# Mutations in a nanobody directed at a DUF4440 domain-containing protein

The target was a bacterial DUF4440 domain-containing protein: MNESSSAFQQIVDAYRAAVLAKDIEAFVALYHDDVHVFDMWGAISLRGSAAWRAMAADWFGSLGSETVVVDAVQVESTQAADLAFGHALLTFTARASDGTVLRSLVNRVTMGLRREDGIWRVVHQHTSAPIEPGSLKAILQPAG

The starting nanobody, numbered sequentially rather than by an antibody scheme, was: EVQLVESGGGLVQAGGSLRLSCVASGITPFLDNMAWYRQPPGNERDWVATIALFYVGKADSVKGRFTVSRDNAKNTLYLQMNSLEPEDTATYYCWDLDNKIWGQGTLVTVSS

Folding the sequences together gives this model.
Amino acid sequence: MNESSSAFQQIVDAYRAAVLAKDIEAFVALYHDDVHVFDMWGAISLRGSAAWRAMAADWFGSLGSETVVVDAVQVESTQAADLAFGHALLTFTARASDGTVLRSLVNRVTMGLRREDGIWRVVHQHTSAPIEPGSLKAILQPAG
Amino acid sequence: EVQLVESGGGLVQAGGSLRLSCVASGITPFLDNMAWYRQPPGNERDWVATIALFYVGKADSVKGRFTVSRDNAKNTLYLQMNSLEPEDTATYYCWDLDNKIWGQGTLVTVSS
């Protein structure tokens, strides 16, 4: 199997590009209209591309002149003809307009993908961070 | 010492817009985890919105009308309020979740 051509890797690459550009339309286009998201933030779940678009609009709109770079490591996927799933560790890095690193976060992502009319889209996305058992706090910046 | 100073409040007609600012001084170089609260006359403070590391959360009553952002170069947190209603009348406070410091507040009055 060729990991560089996998559906999951293509989605991760497009996700990084859309986030960097703060391009809401490109971002939402990766997702099925009926997507179901278990996001690590906020409500227990979020359903539908309209709700997910609202999340992206709030997020990208909050950034002002900042940009966010998303780097993926430990990328693994399994792919059949019209179904795929994959997972990765994503590092989000916010940068000021002068390139200064402002903040960072690592999460774990799993995506379920479906191919319809020749197009791969995310039908399920799950993100999480581990909980430190001594404090019960999420570990958002693991040592690295 | 750390201080938060809100500004931009005032009197506005229903349907109008205001942008509030919260300028931070003496805090860490990043406005990582900040929130807006409001206290309507005669009531308790209510959560309005939080801007965290890579997340924005908003109270249901303000979704679609209010947006929150930060500009770290100016050490400033913003609340853009659109489609204001008389029920939005309150003193608005910024809150630093990490340092646990309130601003002094800025009054917003929305007339019918």

All structures and binding outcomes described here were computed predictions, not measurements.

## F30I/F54N/Y55I

The F30I/F54N/Y55I candidate was dropped, being predicted to bind far worse than the starting design, the first reference. In the reference, binder Phe54 in CDR2 occupied a largely hydrophobic pocket that included target Trp59, Val68, Phe92 and Leu105. Binder Tyr55 lay against target Trp41 and Gly42, and Phe30 in CDR1 against target Leu102. With all three rings removed, the nanobody could not be placed reliably.

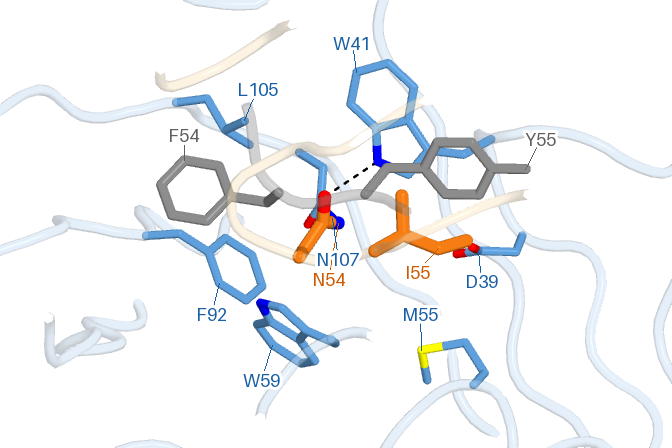
F54N/Y55I near target Trp41, Trp59 and Phe92, with old side chains gray, new ones orange and target residues blue. Only one of the repeated predictions is pictured each time, with dashes for its possible hydrogen bonds; the text goes by what most predictions agree on, which may be fewer bonds.

## I51T/F54L/Y55H

The I51T/F54L/Y55H candidate bound far worse than the reference in the prediction. Binder Leu54 kept target Phe92 and Leu105 and gained a backbone hydrogen bond to Trp59, but lost much of the pocket, suggesting that leucine filled it poorly. Binder His55 hydrogen-bonded to target Trp41 but left Gly42, while binder Thr51 and Phe30 lost target Ser62 and Leu102, respectively.

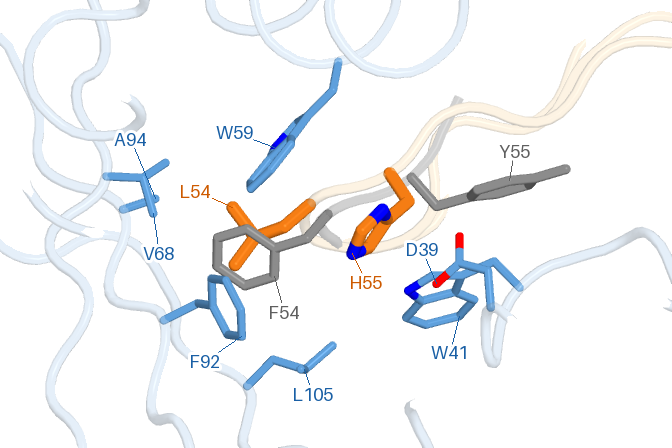
F54L/Y55H with target Trp41, Trp59, Phe92 and Leu105.

## I51V/L53F/Y55D

For I51V/L53F/Y55D, predicted binding deteriorated sharply. In the reference, binder Leu53 lay against target Arg103 and Leu105, with a backbone hydrogen bond to the former. No dependable complex emerged although binder Phe54 remained, so that ring alone appeared insufficient.

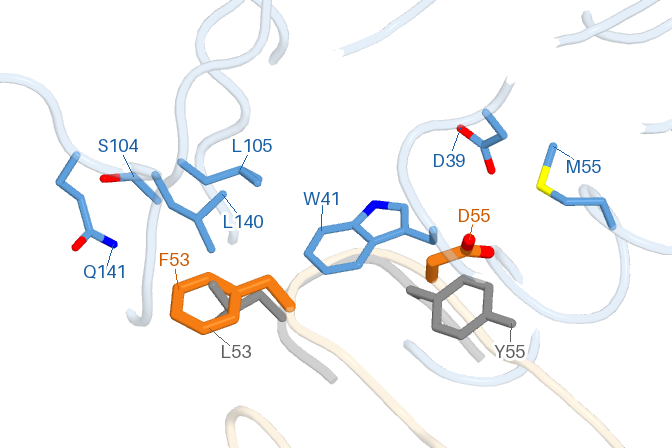
L53F/Y55D with target Asp39, Trp41 and Leu105.

## L31G/L53M

L31G/L53M was predicted to enhance affinity and became the reference. Binder Met53 preserved the contacts of leucine and added target Ser104, perhaps because an unbranched, flexible side chain followed that strand more closely. Binder Arg70, in the framework, gained target Glu66, while binder Phe30 lost target Leu102. Position 31 in CDR1 made no stable contact before or after, but the two mutations' contributions could not be separated.

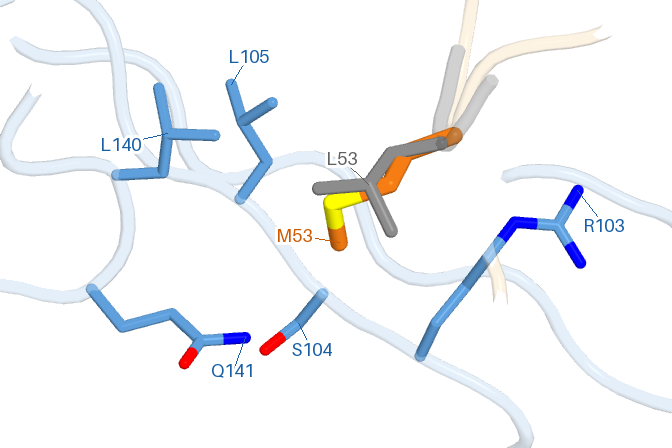
L53M beside target Arg103, Ser104 and Leu105.

## F54Q/Y55K/K58N

The F54Q/Y55K/K58N candidate was discarded, with far weaker computed binding than the new reference. It replaced both CDR2 rings with polar side chains and removed the lysine that formed a salt bridge with target Asp58. Any of these losses could have mattered, and no trustworthy arrangement was obtained.

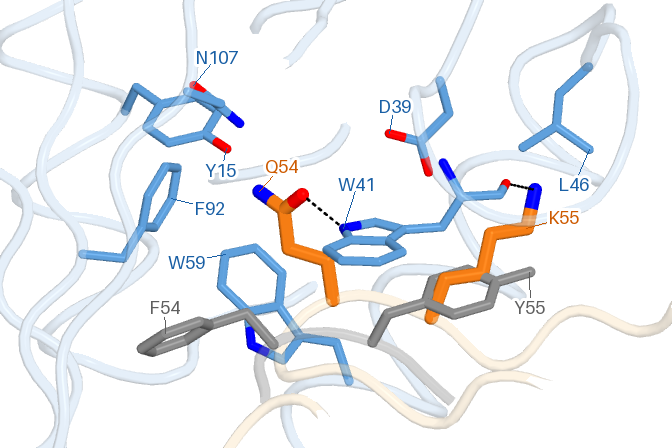
F54Q/Y55K with target Trp41, Trp59 and Phe92.

## N33G/I51S/L97D

The N33G/I51S/L97D candidate was modelled to bind better and was carried forward as the reference. None of the new residues, one in each CDR, held a lasting contact, and binder position 51 gave up target Ser62. Binder Tyr55, however, now also reached target Met55. The loops may have settled differently, but contacts at the mutated sites did not explain the gain.

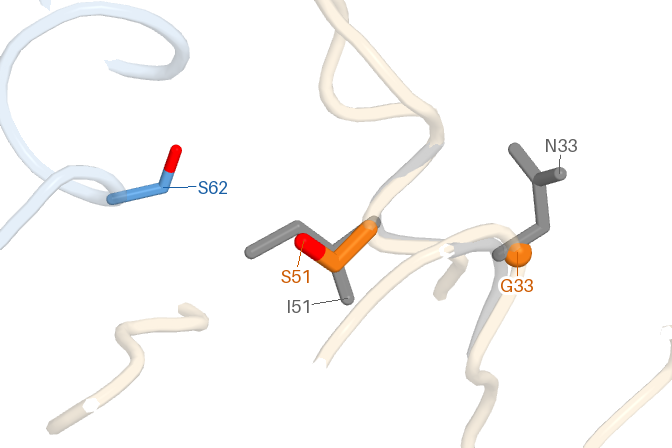
I51S/N33G with target Ser62.

## T28P/F30G/Y55F

For T28P/F30G/Y55F, predicted binding remained about the same, and the reference stood. Binder Gly30 gained a backbone hydrogen bond to target Arg103, while binder Pro28 stayed out of contact and Phe55 kept the partners of tyrosine. In the framework, Asn72 shifted its packing from target Leu102 to Glu66, which binder Arg70 released. Gains and losses may have cancelled.

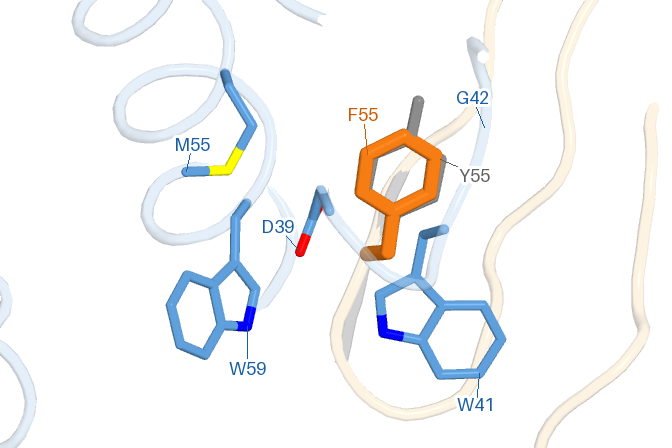
Y55F beside target Trp41, Gly42 and Met55.

## D32G/Y55F

D32G/Y55F was predicted to reduce affinity and was not retained. Binder Asp32 in CDR1 had grazed target Arg103, whereas Gly32 made no persistent contact. Binder Phe55 again met target Trp41, Gly42 and Met55. Loss of the tyrosine hydroxyl may have been costly, although the contacts did not show why.

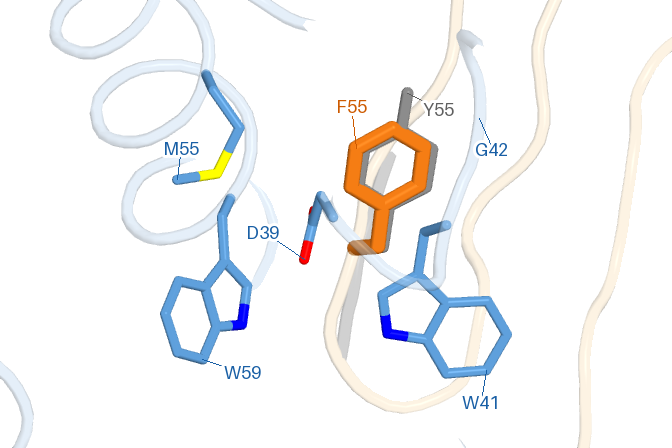
Y55F with target Asp39, Trp41, Gly42 and Met55.

## T28P/F30G/D32G

The T28P/F30G/D32G candidate was kept as the new reference, with better predicted binding. The backbone hydrogen bond from binder Gly30 to target Arg103 reappeared, as did the framework rearrangement around target Glu66. Binder Gly32 lightly brushed target Arg103, and binder Pro28 remained uninvolved. Glycine permits backbone conformations that other residues resist, which may have helped CDR1 approach the strand. These mutations had brought no gain in the two candidates carrying Y55F, suggesting that tyrosine was preferable at position 55.

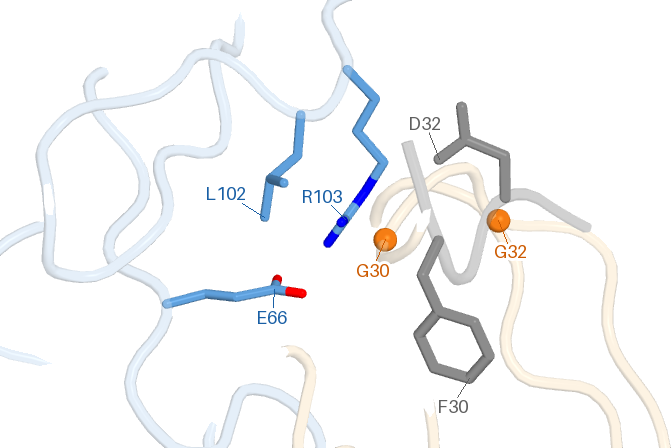
F30G/D32G near target Glu66, Leu102 and Arg103.

## P29I/F54Y/V56H

The P29I/F54Y/V56H candidate was expected to bind far worse than this reference, and its placement was uncertain. Binder Pro29 had skimmed target Leu102, and binder Val56 had rested against target Asp58. A hydroxyl at position 54 may have suited the hydrophobic pocket poorly, but its effect was not isolated.

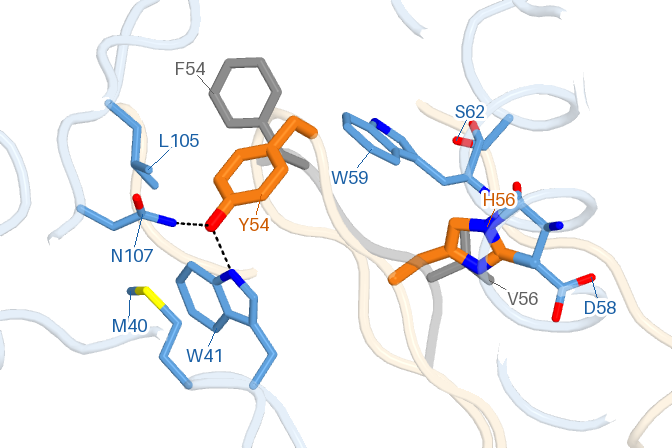
F54Y/V56H with target Asp58, Trp59 and Leu105.

## P29F/G31A/F54H

For P29F/G31A/F54H, computed binding fell steeply, with no convincing complex. Binder Pro29 and Gly31 had made only glancing contact around target Leu102, where larger residues might have crowded the loop. Histidine kept a ring at position 54, but a smaller and more polar one, presumably less suited to the pocket.

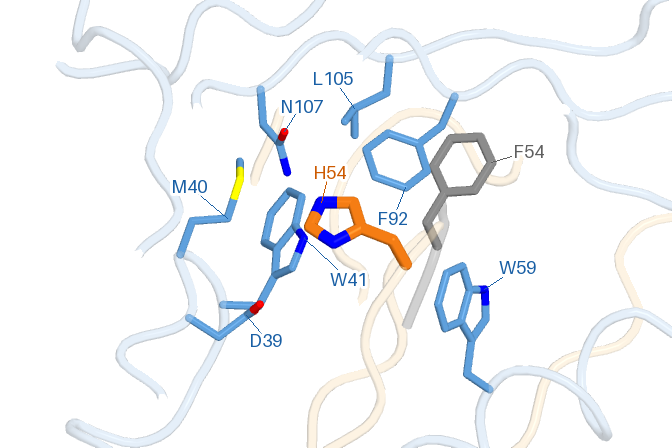
F54H with target Trp59, Phe92 and Leu105.

## G31Q/A52I/F54E

G31Q/A52I/F54E was predicted to reduce affinity greatly. Binder Glu54 hydrogen-bonded to target Trp41 and Asn107 but lost much of the pocket, consistent with the cost of burying a charge. Binder Met53 now reached target Trp59, Phe92 and Ala94, and both it and binder Gly30 lost their backbone bonds to target Arg103. New contacts from binder Gln31 to target Leu140 and binder Ile52 to target Leu105 did not compensate.

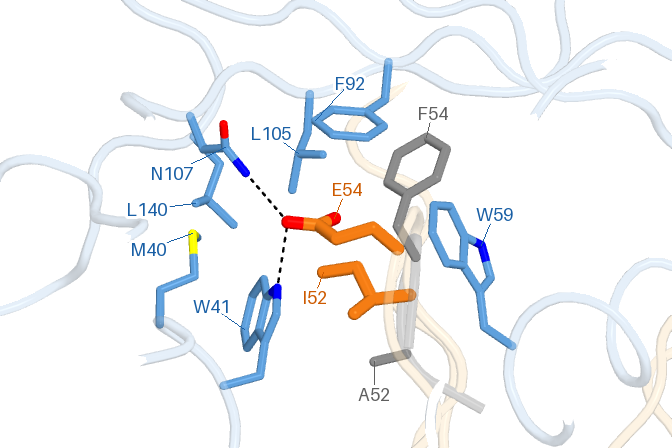
F54E/A52I with target Trp41, Phe92, Leu105 and Asn107.

## M53R/F54S

The M53R/F54S candidate was rejected for far poorer predicted binding. Its position on the target was unresolved. Serine was probably too small and polar to replace binder Phe54, while arginine at position 53 would have brought a positive charge close to target Arg103.

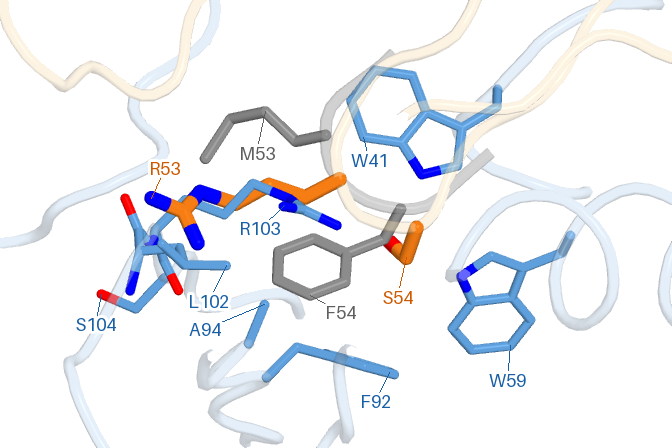
F54S/M53R laid onto the earlier design's pose, with target Trp59, Phe92 and Arg103.

## G32M/A52I/Y55N

The G32M/A52I/Y55N candidate bound far worse, according to the prediction. Binder Asn55 hydrogen-bonded to target Asp39 and retained Trp41, but lost Gly42 and Met55. Binder Ile52 met target Trp41 as alanine had, binder Met32 only grazed target Leu140, and binder Met53 lost target Ser104. New hydrogen bonds, including a backbone bond from binder Phe54 to target Trp59, apparently could not replace the lost packing.

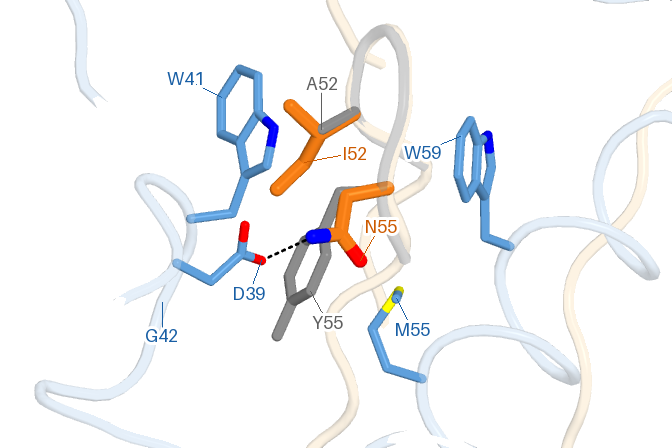
Y55N/A52I with target Asp39, Trp41, Gly42 and Met55.

## G30T/F54L/Y55R

For G30T/F54L/Y55R, modelled binding worsened markedly, and no reliable orientation was found. The mutations removed both CDR2 rings and the glycine that bonded to target Arg103. As before, Leu54 was accompanied by a mutation of binder Tyr55, so its own cost remained unknown.

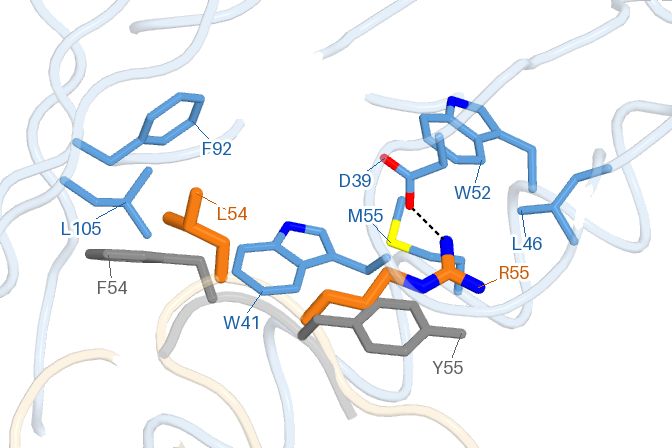
F54L/Y55R with target Trp41, Met55, Phe92 and Leu105.

## G30V/G31L/Y55V

G30V/G31L/Y55V was computed to be strongly affinity-reducing. Binder Val30 lacked the backbone bond to target Arg103, possibly because branching restricted the loop, and binder Leu31 scarcely reached target Gln141. Binder Val55 kept only target Trp41. The losses spread to binder Ala52, Met53 and Asn72, which no longer rested against target Trp41, Ser104 and Glu66, respectively.

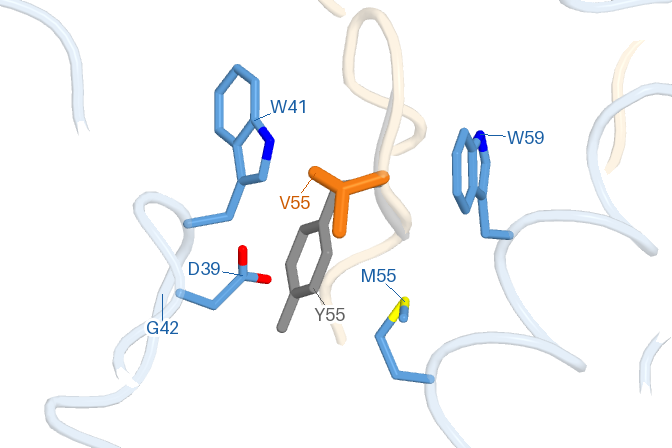
Y55V with target Trp41, Gly42 and Met55.

## P29S/G30N/M53L

The P29S/G30N/M53L candidate was dropped, with far worse predicted binding and no well-defined complex. Leucine at binder position 53 had been compatible with the starting interface, so replacing Pro29 and Gly30 may have unsettled CDR1 beside target Leu102 and Arg103. A contribution from the reversion could not be excluded.

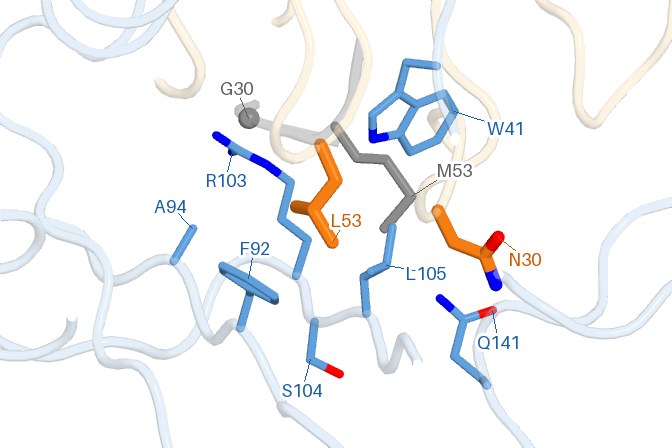
M53L/G30N with target Arg103, Ser104 and Leu105.

## T28P/F30G/L31G/D32G/N33G/I51S/L53M/L97D

The best design combined L31G/L53M, N33G/I51S/L97D and T28P/F30G/D32G. It had a confidently modelled interface and was predicted to bind far better than the starting nanobody.

Its sequence was: EVQLVESGGGLVQAGGSLRLSCVASGIPPGGGGMAWYRQPPGNERDWVATSAMFYVGKADSVKGRFTVSRDNAKNTLYLQMNSLEPEDTATYYCWDDDNKIWGQGTLVTVSS

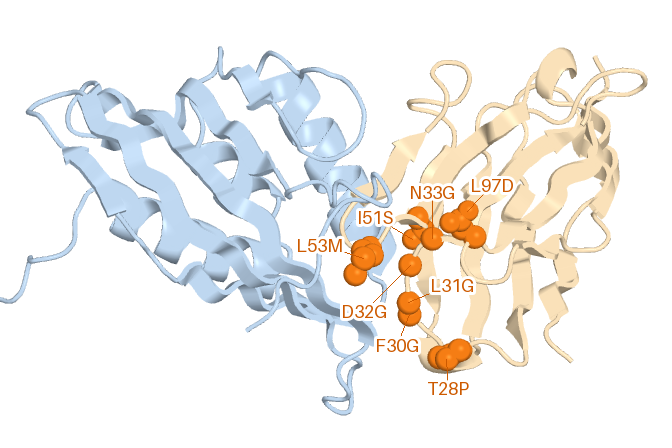
The whole final complex, with the target pale blue, the binder pale orange and side chains differing from the start as orange spheres.

The predictions favored an interface carried by CDR2: phenylalanine at 54 in the target's hydrophobic pocket, tyrosine at 55 across target Trp41, Gly42 and Met55, and a flexible, nonpolar methionine at 53 along target Arg103 to Leu105. They also favored a glycine-rich CDR1, with Gly30 bonding through its backbone to target Arg103. Supporting contacts joined binder Ala52 to target Trp41, binder Val56 and Lys58 to target Asp58, and framework Ser69, Arg70 and Asn72 to target Ser62 or Glu66.

Because mutations always came in groups, these individual preferences remained inferences. Within that limit, the predictions argued against replacing binder Phe54, placing aliphatic, charged or smaller polar residues at 55, enlarging Ala52 or the CDR1 glycines, and trading aromatic packing for hydrogen bonds.